The target was the head-tail adaptor protein from Agromyces.

Target sequence: MGTNRRYPDRADERADEIRLEQAKLGSPVSLTTAEVRRTGHGAEAREPIPVNASVRYRFVYEEPRTVEGEAMAWTRGAVLVKYLDPVTNQDQFVWVYANAVTRRTQP

Starting nanobody (VHH), numbered sequentially along the chain: QWQLVESGGGLVQAGGSLRLSCTASGFPLPISMMGWYRQTAGNEREWVAFIVEGFSPRYADSVKGRFTISRDNAKNTVYLQMNSLKPEDTAVYYCAAAEDNSDIPSWGQGTPVTVSS

Co-folded model of the target and the binder:
């Protein structure tokens, strides 16, 4: 929790506490079930496909982070991405719009 | 209060089988995503299997062909059938569930599984 030097000033401390509590949940901002459904019918990867994805986190990050992950399923407009969350060091699953995803397809 | 309760863990010999259950107690709303994770002492929690509404079950490579996840919507229960168990499967198994894809998952307290030779 150190922001500047050894301890942040009081305003930063409260904001940091909230961010740390929320980061412990490790919760990416996923599309809702209804939003995914509106992007078309689903298809599934037979094998996971390596991708980079732009992912937002609830209340922890103001800007998206690029994560390295695997596409597990998709619709025409959305992708289910599995990735190792760098904050929690646990596998996370997030639905993102397809335009936030780029294949890592190099042999 | 929305809660997840795991059961079915225990001690079993290598090659044996166990069936874990995870029941969501509370309101009878459909659960969009349910899954299983496991954690060994000194390590991070790792994903094992999940079900997302409308899609086929998915499994970690280390358990494919040996574990089967299934769901009983009438009971708000997900099961993990674990066959051909190995000592490496020894862990505390946790159930996780989210009502909607966008929800922060709820977690159970875990059920320990020990596989001995």
């Amino acid at each position: 929790m150190g922001t500047n030097r050894r301890y942040p000033d009081r305003a930063d401390e409260r904001a940091d506490e909230i961010r740390l509590e929320q980061a412990k949940l490790g919760s990416p901002v996923s599309l809702t079930t209804a939003e995914v459904r509106r992007t078309g019918h689903g298809a599934e990867a037979r094998e996971p496909i390596p991708v980079n994805a732009s992912v937002r986190y609830r209340f922890v990050y103001e800007e998206p982070r690029t994560v390295e992950g695997e596409a597990m399923a998709w619709t025409r407009g959305a992708v289910l991405v599995k990735y190792l969350d760098p904050v929690t060091n646990q596998d996370q699953f997030v639905w993102v719009y397809a335009n936030a995803v780029t294949r890592r397809t190099q042999p | 209060q929305w809660q997840l309760v795991e059961s079915g863990g225990g001690l079993v010999q290598a090659g044996g089988s166990l069936r874990l259950s995870c029941t969501a107690s509370g309101f009878p709303l459909p659960i969009s995503m349910m899954g299983w994770y496991r954690q060994t002492a000194g390590n991070e929690r790792e994903w094992v299997a999940f079900i997302v509404e409308g899609f086929s079950p998915r499994y970690a490579d280390s358990v494919k062909g040996r574990f089967t996840i299934s769901r009983d919507n009438a009971k708000n229960t997900v099961y993990l059938q674990m066959n051909s168990l190995k000592p490496e499967d020894t862990a505390v198994y946790y159930c996780a569930a989210a009502e909607d894809n966008s929800d922060i998952p709820s977690w159970g307290q875990g059920t320990p599984v020990t596989v001995s030779s």

All structures and effects on binding described here are computed estimates that have not been tested by experiment.

In trial 1, the binder's CDR3 mutation S102->T came out far behind the starting sequence in the prediction. S102 had rested against target T32 and hydrogen-bonded through its backbone to target R58. The variant could not be placed reliably, and these contacts do not explain why one added methyl group cost so much here.

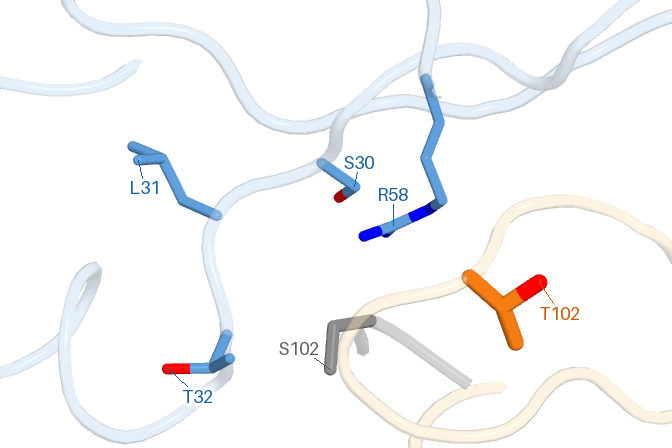
S102->T beside target S30, T32 and R58, with the old side chain gray, the new one orange and target residues blue. Here and below, any dashes link polar atoms that lie close in one sampled model; the description keeps to bonds found in a majority of the models.

Trial 2 combined F55->H, S56->Y and R58->N in CDR2 and came out far behind, with no dependable pose. Binder F55 had packed against target G42, E44, A73 and W95, while binder S56 and R58 had supplied hydrogen bonds. A more polar ring at 55 may suit that surface poorly, although no mutation was isolated.

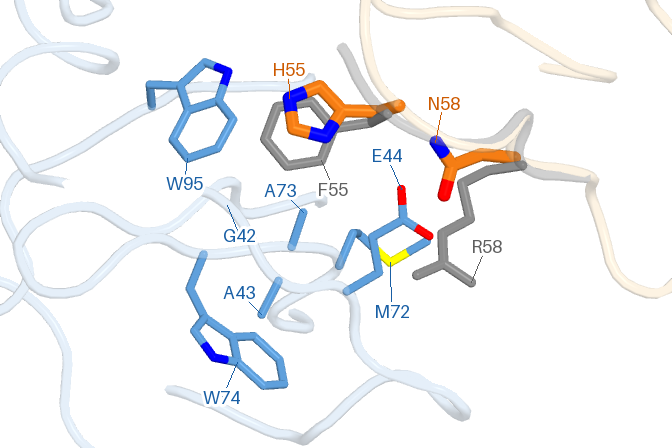
F55->H and R58->N, overlaid on the parent pose near target E44, M72 and W95.

D100->N alone put trial 3 far behind in the prediction. In CDR3, D100 had contacted target T32 and hydrogen-bonded to both the side chain and backbone of T33. The variant's placement was uncertain. Because asparagine is similar in size, the charge or paired acceptor oxygens of aspartate probably mattered.

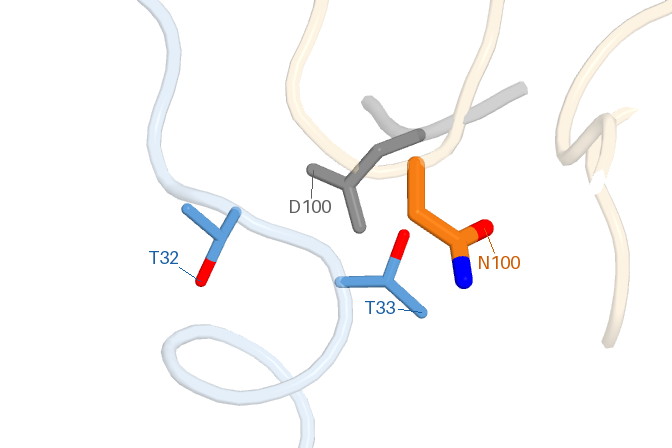
D100->N, overlaid on the parent pose beside target T32 and T33.

Trial 4, with F50->S, N101->D and S102->K, also fell far behind and gave no reliable complex. Binder F50 had covered target L80 and F93, and N101 had hydrogen-bonded to target S30 and T33. Either lost nonpolar packing or the new CDR3 charges could have been responsible.

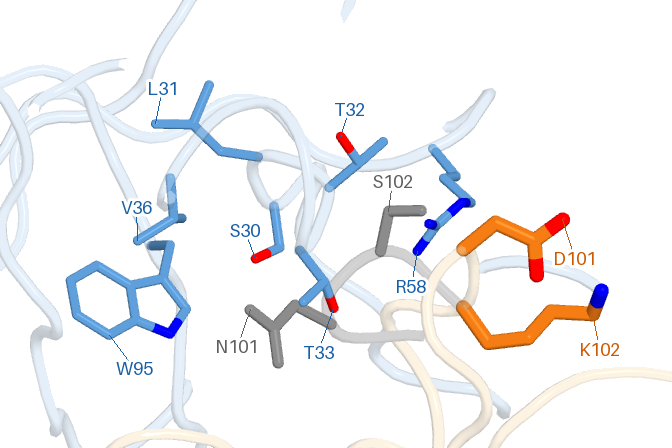
N101->D and S102->K, overlaid on the parent pose near target S30, T33 and R58.

With R58->S, S102->M and D103->N, trial 5 came out far behind. Binder R58 had reached the backbone of target A45 and M72, probably too far for serine, whereas D103 had only grazed target R58. Without a trustworthy pose, the loss could not be traced further.

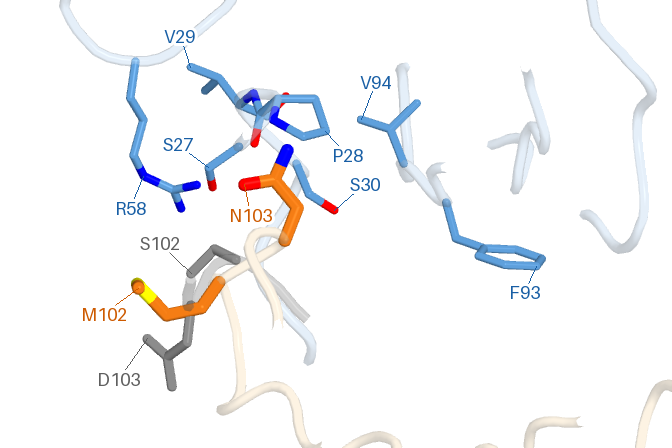
D103->N and S102->M, overlaid on the parent pose near target P28, S30 and R58.

In trial 6, P105->N came out ahead in the prediction and entered the parent sequence. The CDR3 proline had made no stable contact, whereas asparagine formed a main-chain hydrogen bond with target R5. Proline lacks a backbone NH and restricts the chain, so replacing it may have let the loop resettle. As the pose shifted, binder D103 met target P28, and the N101 backbone exchanged its bonds to target S30 and T33 for one to target R58.

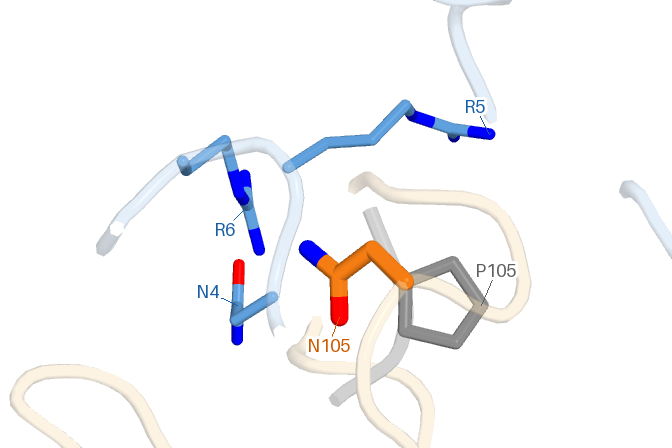
P105->N near target N4, R5 and R6, with the previous binder overlaid on the new pose.

Trial 7 introduced D103->G, which came out far ahead and was carried forward. D103 had formed a salt bridge with target R5 and packed against P28 and Q92, but lay near the target's like-charged D85. In a shifted pose, glycine bonded backbone to backbone with target P28, and binder S102 gained hydrogen bonds to target S27 and P28. Relief of repulsion and a closer main-chain approach plausibly outweighed losing the salt bridge and some framework packing.

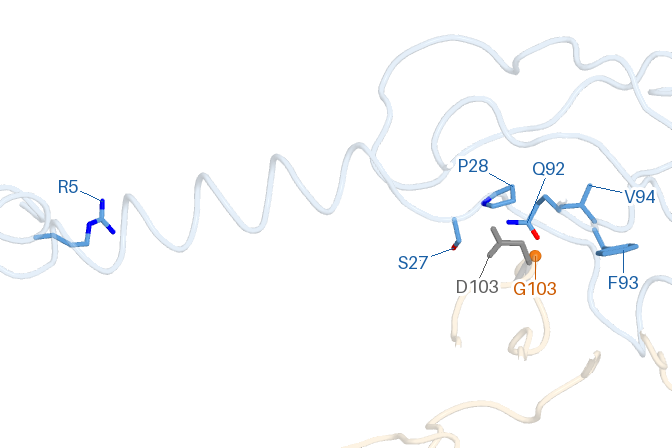
D103->G beside target R5, S27, P28 and Q92.

S32->E, S102->T and I104->L left trial 8 behind the parent sequence. In CDR1, E32 gained a hydrogen bond to target T33, while L104 in CDR3 added packing against target F93. However, T102 lost serine's hydrogen bonds, and binder D100 lost its hold on target T32 and T33. The new contacts apparently did not compensate.

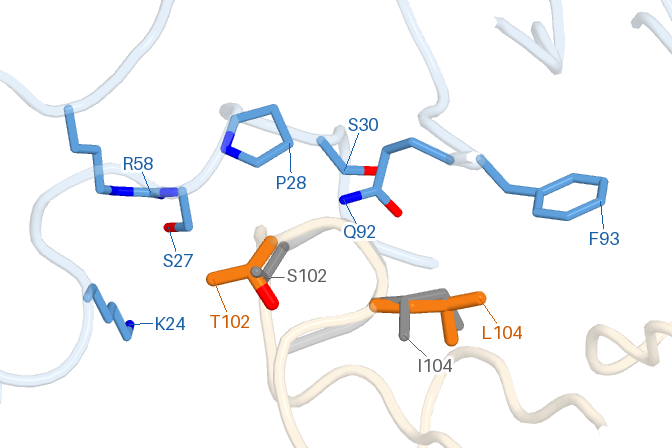
S102->T and I104->L near target S27, P28, Q92 and F93.

Trial 9 paired S32->G with F50->L and I104->L and came out about level, leaving the parent sequence unchanged. Binder position 32 still only brushed target T33, and both leucines packed against target F93. The pose shifted and S102 lost its bond to target S27. An aromatic ring at 50 thus seemed dispensable when nonpolar contact remained.

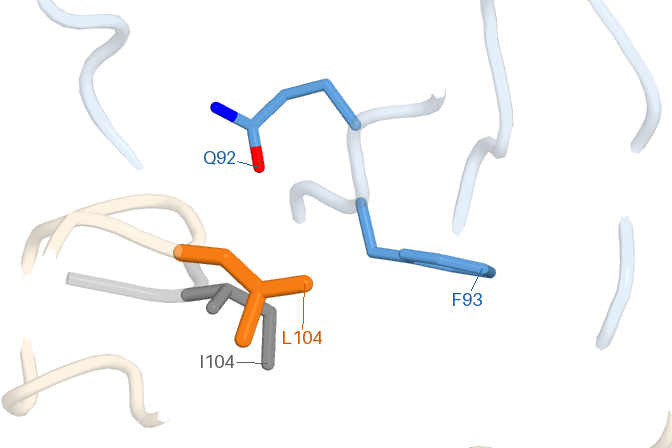
I104->L beside target Q92 and F93.

The prediction placed trial 10, I104->Q, behind. Isoleucine's backbone had hydrogen-bonded to target Q92, whereas glutamine lay against target S27, and binder S102 lost its bonds to S27 and P28. A nonpolar side chain at 104 may help hold the loop in its bonding arrangement.

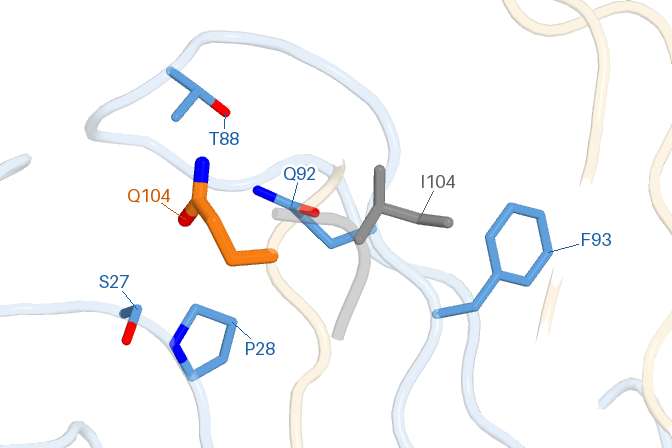
I104->Q near target S27, P28 and Q92.

Trial 11 carried M33->D, R58->H and I104->N and came out far behind, with no credible placement. Binder M33 had packed against target F93, and binder R58 against target M72. A carboxylate beside the F93 ring and another polar residue at 104 were both plausible causes.

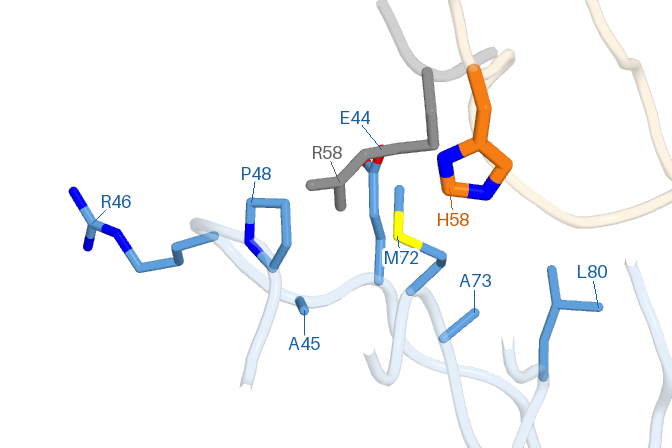
Binder R58->H near target E44, M72 and L80.

S32->Q, M33->I and F50->E sent trial 12 far behind in the prediction. Binder M33 and F50 had both contacted target F93, and the variant had no convincing pose. Burying glutamate against this nonpolar patch would probably be costly, although its effect was not separated from the others.

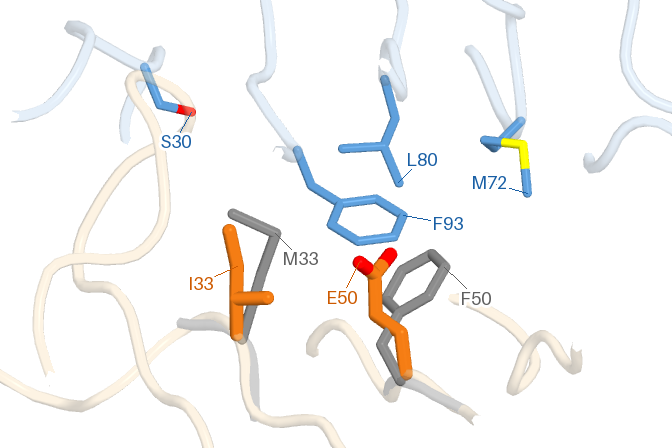
F50->E and M33->I, overlaid on the parent pose near target L80 and F93.

In trial 13, R58->Y, D100->E and S102->V came out behind. Tyrosine packed against target E44, M72 and L80, replacing arginine's hydrogen bond to M72. The longer E100 kept its bond to the backbone of target T33 but lost the side-chain bond, and V102, lacking a hydroxyl, lost those to target S27 and P28. These CDR3 losses may have masked useful packing at 58.

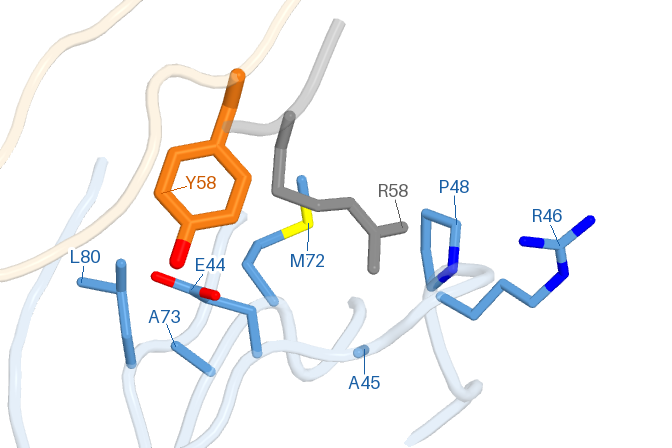
Binder R58->Y beside target E44, M72 and L80.

Trial 14 combined F50->M, R58->F and S102->T, came out ahead in the prediction and became the parent sequence. F58 gave up arginine's hydrogen bond but spread across target E44, M72, A73 and L80, while binder F55 and S56 gained packing nearby. M50 maintained contact with target F93, and T102 kept the bond to target P28, though not S27. The ring's fit to a largely nonpolar patch may explain the gain, but no single mutation could be credited. Given trial 1, tolerance of T102 appeared to depend on the surrounding sequence.

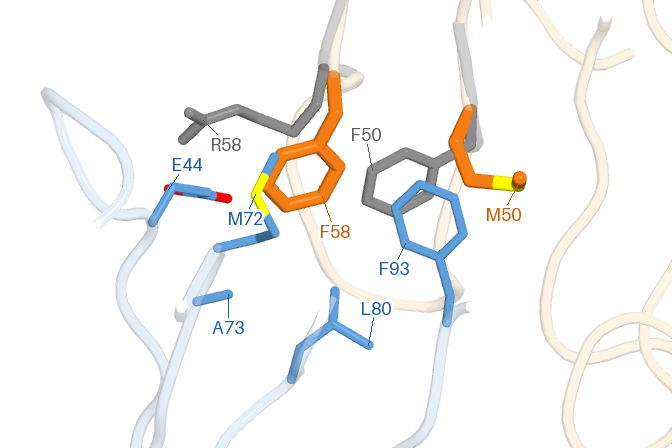
R58->F and F50->M near target M72, L80 and F93, with the previous binder overlaid on the new pose.

With M33->V, F55->N and T102->Q, trial 15 fell behind. The shorter V33 no longer held target F93, and N55 traded broad ring packing for a hydrogen bond to target E44. Q102 bonded to target R58 instead of P28, and binder V52 lost contact with target W95. The new polar contacts seemed a poor exchange for the packing.

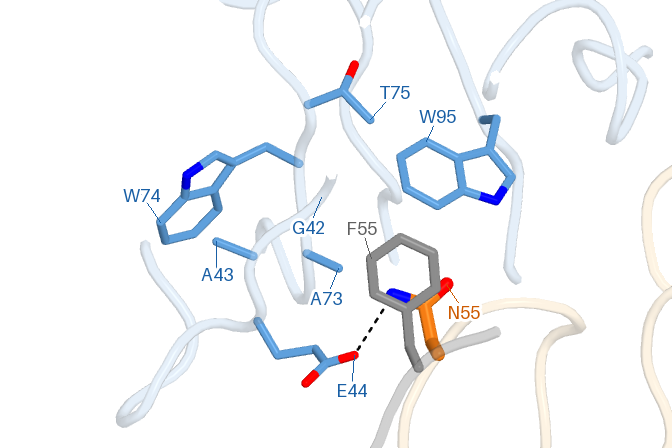
F55->N near target G42, E44, A73 and W95.

N105->V came out roughly even in trial 16 and was not retained. In this parent sequence, N105 no longer had a persistent target contact. Valine packed against target S27 and binder T102 gained a hydrogen bond to target R58, without a clear predicted benefit.

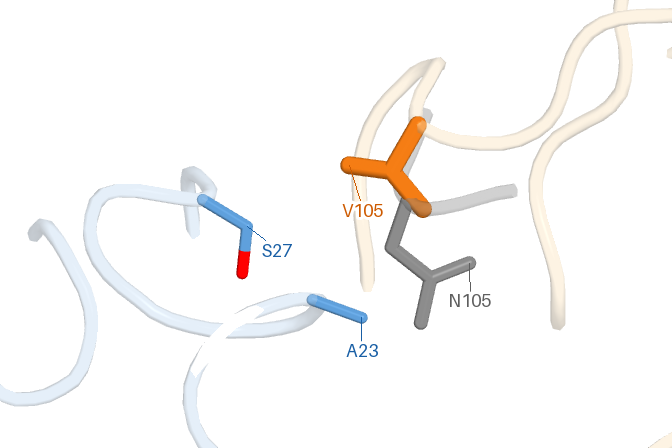
N105->V beside target A23 and S27.

Trial 17, with N101->G, T102->S and G103->A, was also about level and was not carried forward. G101 preserved the backbone bonds to target S30 and R58, A103 preserved that to target P28, and S102 bonded to target R58 in place of P28. This stretch appeared to rely largely on its main chain.

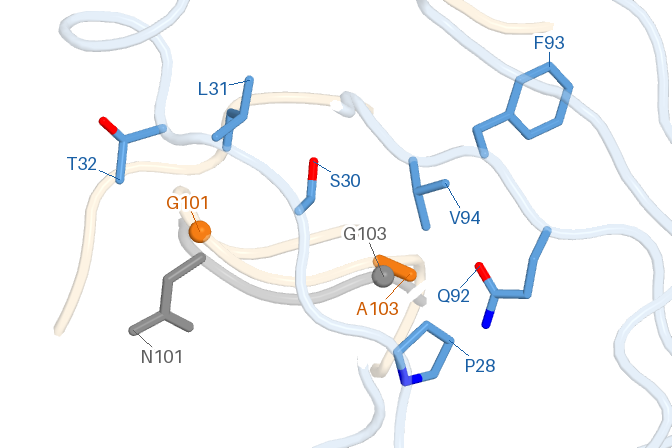
N101->G and G103->A near target P28, S30 and T32.

The best design overall was that of trial 14, which carried F50->M, R58->F, S102->T, D103->G and P105->N and came out far ahead of the start, with a confidently modeled interface.

Final sequence: QWQLVESGGGLVQAGGSLRLSCTASGFPLPISMMGWYRQTAGNEREWVAMIVEGFSPFYADSVKGRFTISRDNAKNTVYLQMNSLKPEDTAVYYCAAAEDNTGINSWGQGTPVTVSS

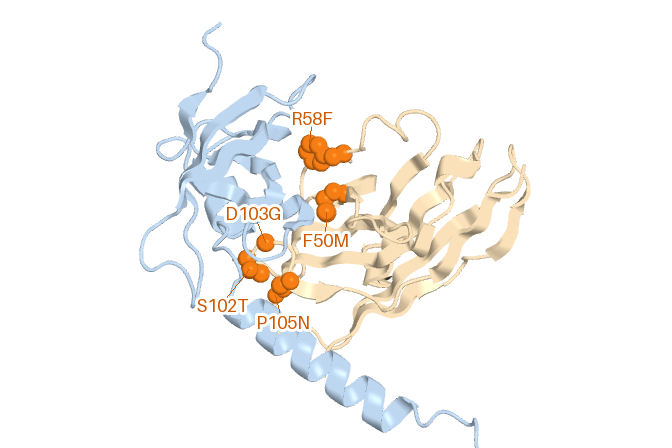
The final complex, with the target pale blue, the binder pale orange and side chains that differ from the start as orange spheres.

Overall, the predictions favored nonpolar cover for target M72, A73, L80, F93 and W95. The binder supplied it through M33, W47 and V52, phenylalanines at 55 and 58, and methionine, leucine or phenylalanine at 50. Framework Y37 and E44 added hydrogen bonds to target D91 and N89. In CDR3, the predictions favored aspartate at 100 facing target T33, and a main chain at 101 to 104 able to bond to target P28, S30, R58 and Q92. That arrangement went with a small hydroxyl side chain at 102, glycine or possibly alanine at 103, a nonpolar residue at 104, and asparagine or valine at 105.

Single mutations argued against asparagine at binder position 100, aspartate at 103, glutamine at 104 and proline at 105, and against threonine at 102 in the starting loop. Combined mutations suggested, less firmly, avoiding polar or charged replacements at 33, 50 and 55 and long side chains at 102.